Student: Our target is a TubC N-terminal docking domain-containing protein from Pseudomonadaceae: MAAIDYLRDQGLSVRKRGMRVIIGPKALITDDIRRYVKAHRLALLAELAANDGLERRCNWTVLVPGCRPFTMISEPITRDEALADVRVRWPGAEVGP

The starting binder is this antibody Fv: VH: QVQLQESGPGLVKPSETLSLTCTVSGFFFDEFFLHWVRQAPGKGLEWLGVIMPSGSKYYNTPFTSRLTISVDTSKNQFSLKLSSVTAADTAVYYCAREESPDDDHWGQGTLVTVSS VL: EIVLTQSPDFQSVTPKEKVTITCRASQSLKKELHWYQQKPDQSPKLLIKHVNELESGIPSRFSGSGSGTDFTLTINSLEAEDAATYYCQQDYSPLDTFGQGTKLEIK

Predicted complex (target, then binder):
């Protein structure tokens, strides 16, 4: 039985970001779920490691309107993950190719 | 209560790597932006870089090739490494927590002198 | 890079007088301009965020104003404990910057 199936049965979405397990929505996260994720982190990362065909990079060029481009550095993340990071504070930001 | 405390060697030789640790308590890393700022003796404040709640980070332009910021959540530590130091890197180094609400917190600072 | 230019660099001031410090930005910051106080041998302390929002525990003699590129910190009745260096700071850009600082001394 896969550890990811327990979380999805609770109505949670599960994905990885680098070496972190990301679950949501936050409203459904109980203390029991937090303990489960902590206890099964490596198993969850292994189950999520299936190739999804998406490019991952440790650096992305960020473009914020009116500002100079800068390089954001991370664990290997997708373009959409990098975009989500910068848009927390800068909703109009874009990420380069 | 929120606390940040910088630590590391006070003296670093030229060309070596400056390595500092900020030990934190009273908050979780995945909720705040964490910054490094420095101040050369008698000079103003210079922002070095930041790590975001997600773990993504970015650095001030002059430091992009020499600076590494990292976090170790199991040790409650936020770290800075600055490679190939010169006397110009002599400064008080601060770690700081950024927040939109009223709770902007800084460590007490630690002096690092780069000298033979 | 967004450059913040403060005026004056230094000011010697008599207690009880009104002090005005200015910060001019190289581009519009909207409201993303903040003021810090740093006393000798201490860490910087946030006084005012978003141009005019006074931080909790900061005396009401401190106030901020301005918009766009021109911002002002005012101390309405200077007290001896206000001798410090004051910095404006912007986080409108992802690459934060500080003004060069304004040192206030008591006559």
């Amino acid at each position: 039985m896969a550890a990811i199936d327990y979380l999805r049965d609770q109505g949670l979405s599960v994905r990885k970001r680098g070496m972190r397990v990301i679950i949501g929505p936050k409203a459904l996260i109980t203390d029991d779920i937090r303990r489960y994720v902590k206890a099964h982190r490596l198993a969850l990362l292994a189950e999520l490691a299936a190739n999804d065909g998406l490019e991952r990079r440790c650096n992305w060029t960020v473009l914020v309107p009116g500002c100079r481009p800068f390089t954001m550095i991370s664990e290997p993340i997708t373009r959409d993950e990098a975009l989500a990071d910068v848009r927390v504070r800068w909703p109009g930001a874009e990420v380069g190719p | 209560q929120v606390q940040l405390q910088e630590s590391g060697p006070g003296l670093v030789k030229p060309s070596e790597t400056l390595s500092l640790t900020c030990t934190v308590s009273g908050f979780f890393f995945d909720e705040f932006f964490l910054h490094w700022v420095r101040q050369a003796p008698g000079k103003g404040l210079e922002w070095l870089g930041v790590i975001m709640p997600s773990g993504s980070k970015y650095y001030n332009t002059p430091f992009t090739s020499r600076l590494t910021i990292s976090v170790d959540t199991s040790k409650n530590q936020f770290s800075l490494k600055l490679s190939s130091v010169t006397a110009a890197d002599t400064a008080v180094y601060y770690c700081a927590r950024e927040e939109s609400p009223d709770d902007d917190h800084w460590g007490q600072g630690t002096l690092v002198t780069v000298s033979s | 890079e967004i450059v913040l230019t403060q005026s004056p660099d230094f000011q010697s001031v008599t207690p009880k007088e009104k002090v005005t410090i200015t910060c001019r930005a190289s581009q519009s910051l909207k409201k993303e301009l903040h003021w810090y106080q740093q006393k000798p041998d201490q860490s910087p302390k946030l006084l005012i965020k978003h141009v005019n929002e006074l931080e909790s525990g900061i005396p009401s003699r401190f106030s901020g104003s301005g918009s766009g590129t021109d911002f002002t910190l005012t101390i309405n009745s200077l007290e001896a404990e206000d001798a410090a260096t004051y910095y404006c700071q912007q986080d409108y850009s992802p690459l934060d910057t500080f003004g060069q600082g304004t040192k206030l001394e008591i006559k």

How does it sit?

Tutor: The structures, and every gain, loss or tie we discuss, are computed rather than measured. Numbering is sequential along each chain; binder residues are marked heavy or light, and the rest are the target's.

In CDR-H2, heavy S54 and S56 hydrogen-bond to target D85, heavy K57 pairs backbones with I73, and heavy Y58 rests against F70 and W90. Light P94 touches both rings, plus V64 and C67. Heavy E98 forms a salt bridge with R89.

Student: Do heavy M52K, S54Q and S56N together leave affinity intact?

Tutor: No, predicted affinity drops sharply. All three original residues contact target D85, so disturbing that cluster may be costly. The variant has no reliable pose, and no single mutation can be blamed.

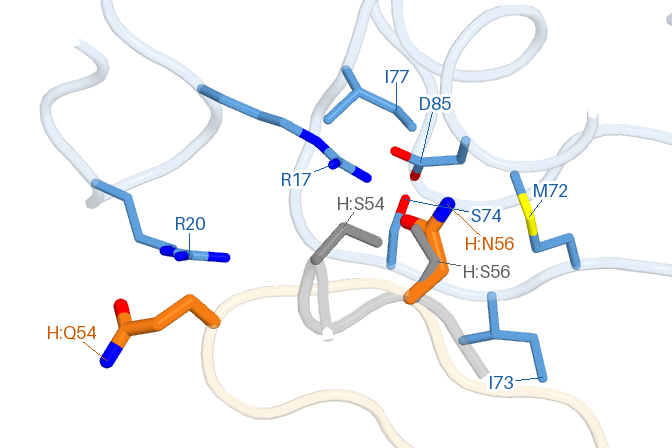
Heavy S56N and S54Q, overlaid on the earlier pose near target R17, R20 and D85, with old side chains gray, new ones orange and target residues blue. Throughout, dashed lines are the polar contacts of just the one model drawn; the description keeps to bonds found in a majority of the models.

Student: Suppose heavy S56Y is present. Is the binder poorer?

Tutor: Yes, it is predicted to be far poorer. The serine hydrogen-bonds to target R17 and D85 and touches M72. With tyrosine, no dependable pose emerges; the ring is probably too bulky here.

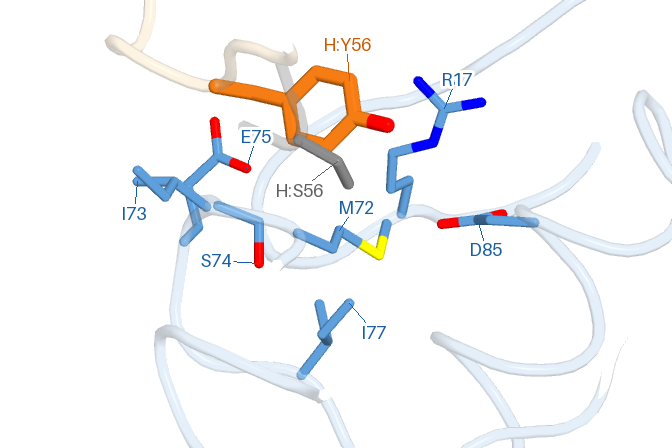
Heavy S56Y near target R17, M72 and D85.

Student: Would dropping the combination of heavy P53R, heavy S56F and light P94F mean missing a better binder?

Tutor: No, modelled binding declines steeply. The original residues contact target R20, D85 and the F70/W90 patch, respectively, while their replacements cannot be reliably placed. Another ring at heavy 56 is one plausible cause.

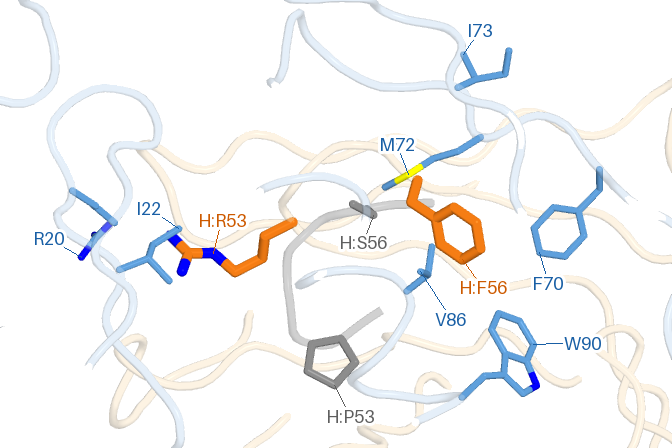
Heavy S56F and P53R near target R20, M72 and W90.

Student: True or false: light E32R with light D91T binds less tightly than the running best.

Tutor: False; it is predicted to bind more tightly and becomes the running best. Contacts don't explain this: neither new residue steadily touches the target, and two hydrogen bonds to R20 disappear. Previously, light D91 only grazes R89.

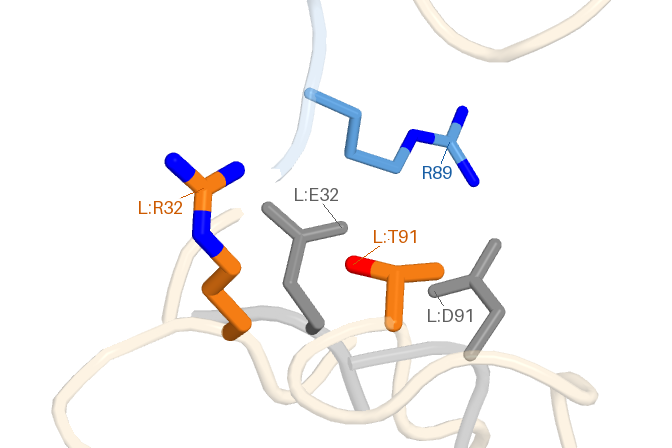
Light D91T and E32R with target R89.

Student: How does heavy Y58F affect recognition?

Tutor: Predicted recognition improves, and the mutation carries forward. The ring gives up a hydrogen bond to target R89 but adds V62, T71 and M72 to its F70 and W90 contacts. Without the hydroxyl, it seems to settle better into this hydrophobic patch. Light Y92 also gains contacts with V64 and P65.

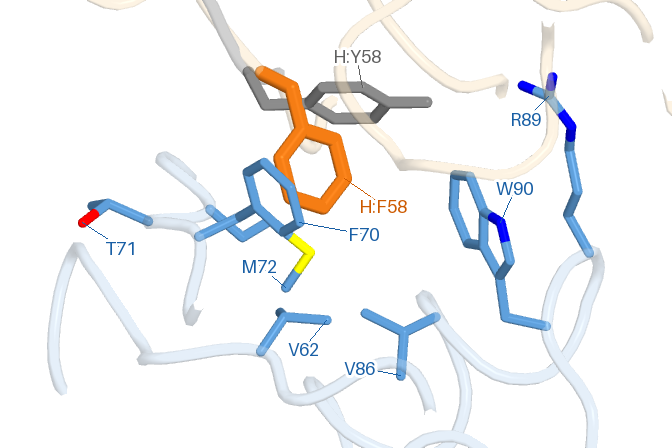
Heavy Y58F among target V62, F70, M72 and W90.

Student: Does heavy F58N with light Y92N improve binding, or is it a liability?

Tutor: It's a large predicted liability, leaving the pose uncertain. Small polar amides probably cannot replace the packing of heavy F58 around target F70, or of light Y92 against V64 and C67. This step doesn't separate the two.

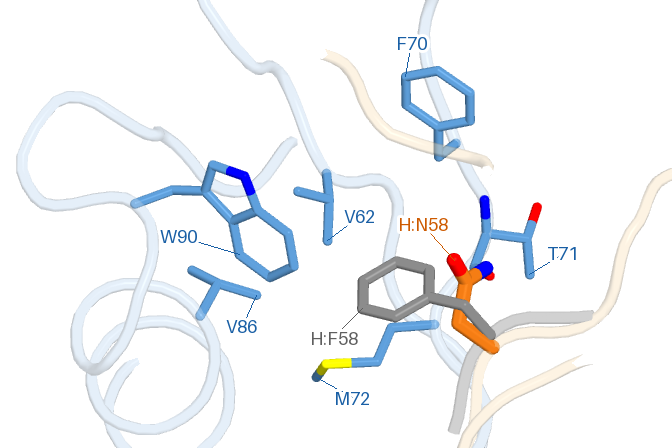
Heavy F58N, overlaid on the earlier pose near target F70, M72 and W90.

Student: Is affinity intact after heavy S54N, light R32D and light P94L?

Tutor: No, computed affinity falls greatly. Heavy N54 keeps the bond to target D85 and adds contacts. However, light D32 lacks arginine's bond to the R89 backbone, light L94 loses V64, and heavy F58 loses V62. Disturbed hydrophobic packing may contribute.

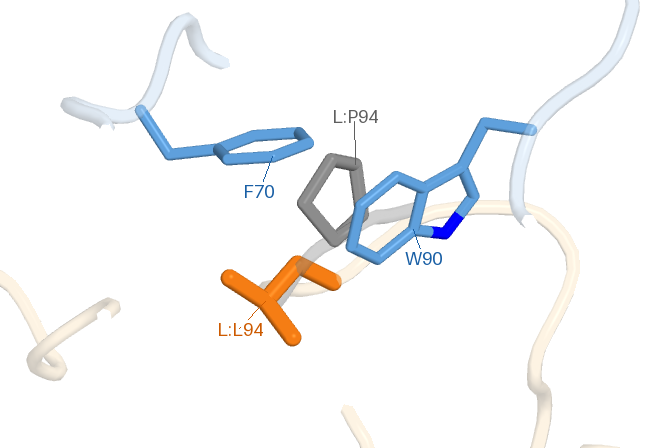
Light P94L near target F70 and W90, with the old binder overlaid on the new pose.

Student: Suppose we have heavy F58Y and light Y92V. Is that a poorer binder?

Tutor: Yes, much poorer, as modelled. The restored tyrosine loses target V62 and T71. Valine keeps a backbone bond to W90 but loses V64, C67 and P65. Both appear to loosen the fit.

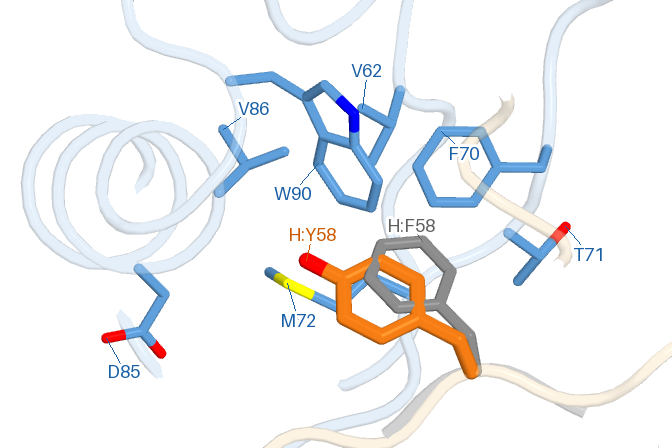
Heavy F58Y among target V62, F70, T71 and W90.

Student: If we leave out heavy K57R, do we miss a better binder?

Tutor: No, predicted binding is about the same, so lysine stays. Arginine adds packing against target I73, but either residue supplies the backbone pairing, which may be what matters.

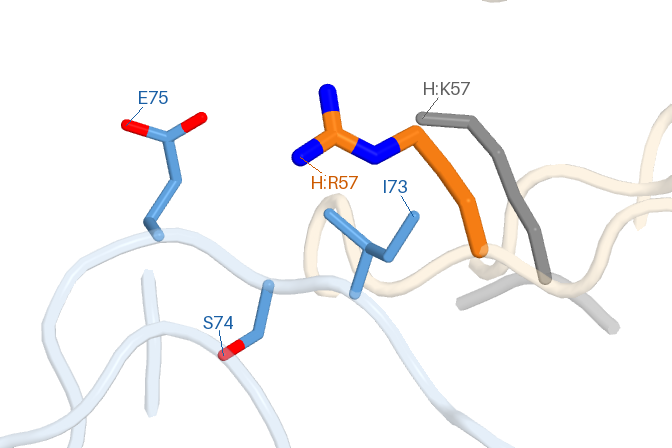
Heavy K57R beside target I73, S74 and E75.

Student: True or false: heavy S56N with heavy K57R binds less tightly than the running best.

Tutor: False; computed binding is roughly equal, and neither is kept. Like serine, asparagine touches target M72 and hydrogen-bonds to D85, suggesting that a compact polar residue suffices. Two light-chain links to R89 vanish without evident net cost.

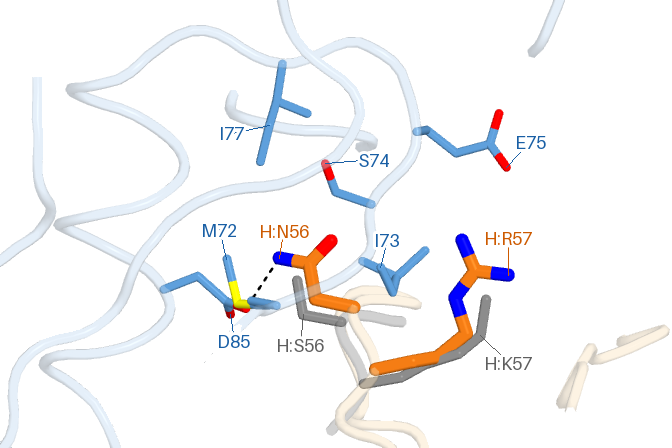
Heavy S56N and K57R near target M72, I73 and D85.

Student: What do heavy M52F, heavy D104T and light L95H do to recognition?

Tutor: Modelled recognition improves, and all three join the running best. Heavy 52 trades packing against charged D85 for W90, plausibly a better partner for a nonpolar side chain. Light 95 still touches F70, and heavy 104 makes no lasting contact either way. Elsewhere, heavy F33 gains V88, and heavy D102 forms a salt bridge with R89 as light R32 and D96 lose their bonds to it. No mutation can take sole credit.

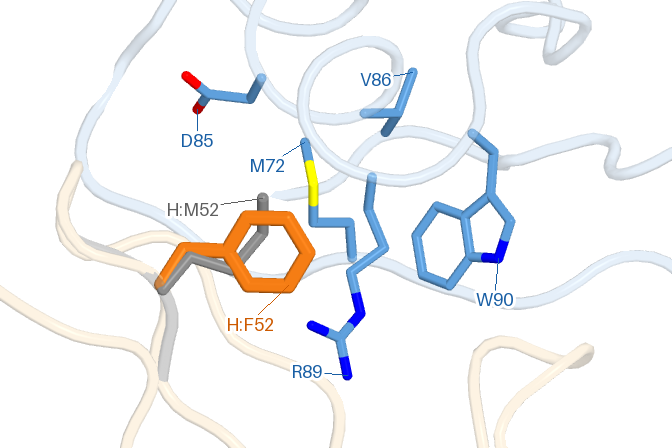
Heavy M52F near target D85, R89 and W90.

Student: Is light H95Q an improvement or a liability?

Tutor: Neither; it's predicted to be neutral, so histidine stays. Glutamine retains the contact with target F70, and its extra hydrogen bond to R68 brings no clear benefit.

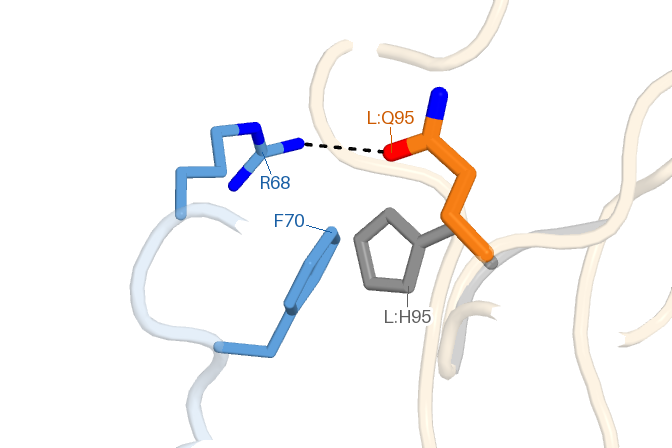
Light H95Q beside target R68 and F70.

Student: Does heavy D102E leave affinity intact?

Tutor: Yes, expected affinity is about the same, and aspartate remains. Both acids form a salt bridge with target R89, so the extra length seems unimportant.

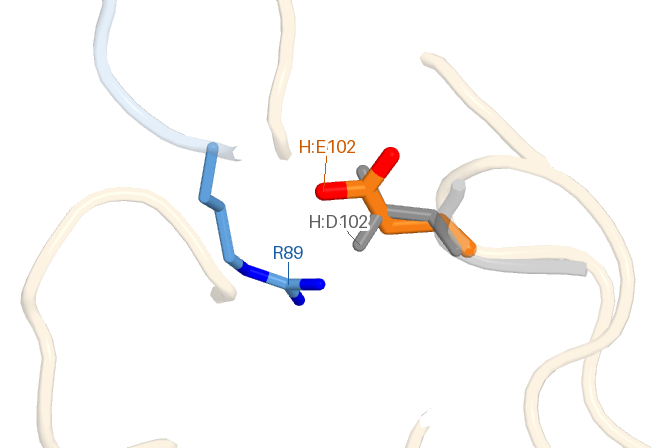
Heavy D102E beside target R89, with the old binder overlaid on the new pose.

Student: Suppose heavy F58W is present. Does the binder become poorer?

Tutor: Yes, far poorer in the prediction. Tryptophan keeps target F70, M72 and W90 but loses V62 and T71. The binder shifts, breaking the heavy D102 salt bridge and the bond from heavy T61 to R68. The larger ring probably doesn't fit.

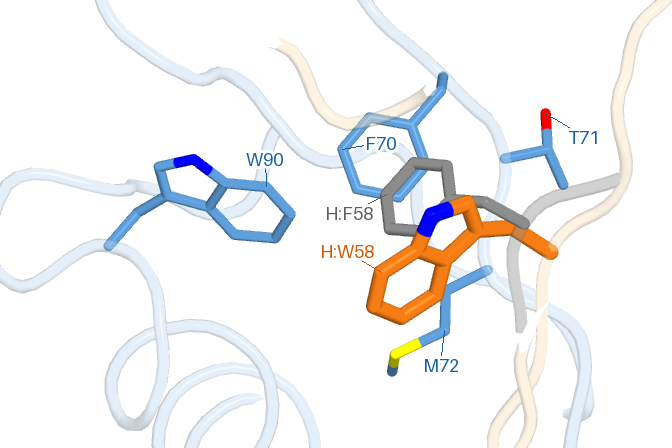
Heavy F58W near target F70, M72 and W90, with the old binder overlaid on the new pose.

Student: Would skipping heavy S56A with heavy F58Y mean missing a better binder?

Tutor: No, predicted binding declines. Alanine still touches target M72 but lacks the hydroxyl that bonds to D85, and tyrosine retains only F70 as the pose moves. Either loss could contribute.

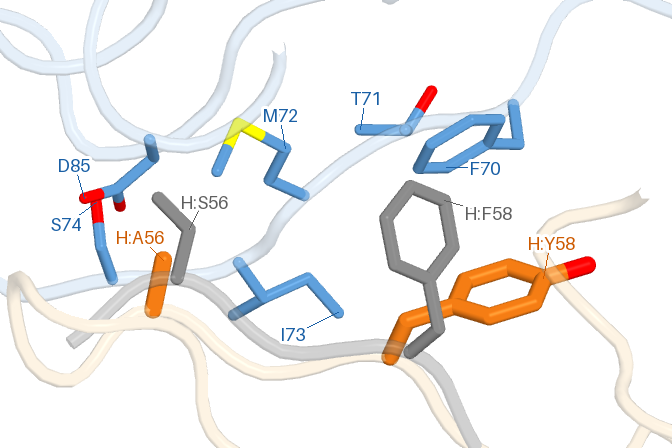
Heavy F58Y and S56A near target F70, M72 and D85, with the old binder overlaid on the new pose.

Student: True or false: heavy F58I, heavy Y59I and light Y92I together weaken binding.

Tutor: True, computed binding is much weaker. Heavy I58 keeps only target M72 and W90, heavy I59 loses I73, and light I92 retains just its backbone bond to W90. Hydrophobicity alone apparently cannot replace the rings' reach and shape.

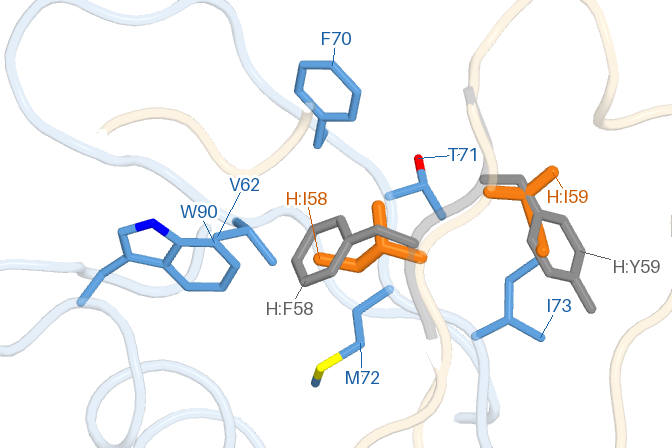
Heavy F58I and Y59I near target F70, I73 and W90, with the old binder overlaid on the new pose.

Student: Which design is best overall?

Tutor: The one carrying heavy M52F, Y58F and D104T with light E32R, D91T and L95H. It has a confidently modelled interface and is predicted to bind far better than the start: VH: QVQLQESGPGLVKPSETLSLTCTVSGFFFDEFFLHWVRQAPGKGLEWLGVIFPSGSKFYNTPFTSRLTISVDTSKNQFSLKLSSVTAADTAVYYCAREESPDDTHWGQGTLVTVSS VL: EIVLTQSPDFQSVTPKEKVTITCRASQSLKKRLHWYQQKPDQSPKLLIKHVNELESGIPSRFSGSGSGTDFTLTINSLEAEDAATYYCQQTYSPHDTFGQGTKLEIK

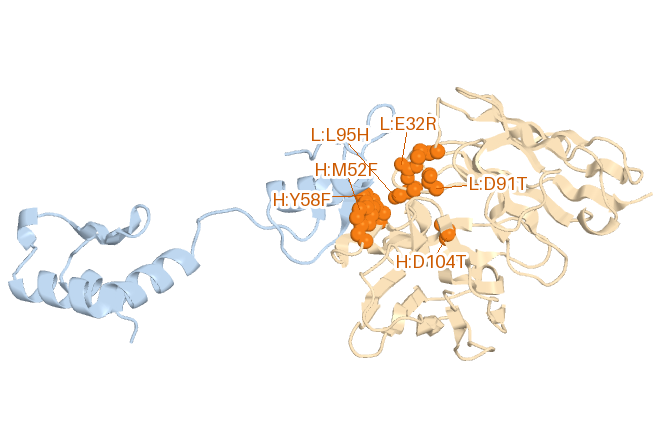
The whole final complex, with the target pale blue, the binder pale orange and side chains that differ from the start as orange spheres.

Student: What does this target want from a binder?

Tutor: The predictions favor close packing around target F70 and W90. Phenylalanine at heavy 58 is the clearest preference. Heavy F52, light Y92 and light P94 help cover the patch, though their evidence comes from combined mutations.

They also favor compact hydrogen-bonding residues at heavy 54 and 56 facing D85, backbone pairing between heavy 57 and I73, and acids at heavy 98 and 102 facing R89. Heavy 57 accepts lysine or arginine, and light 95 histidine or glutamine.

They argue against rings at heavy 56, a hydroxyl or larger ring at heavy 58, and swapping the interface aromatics for smaller side chains.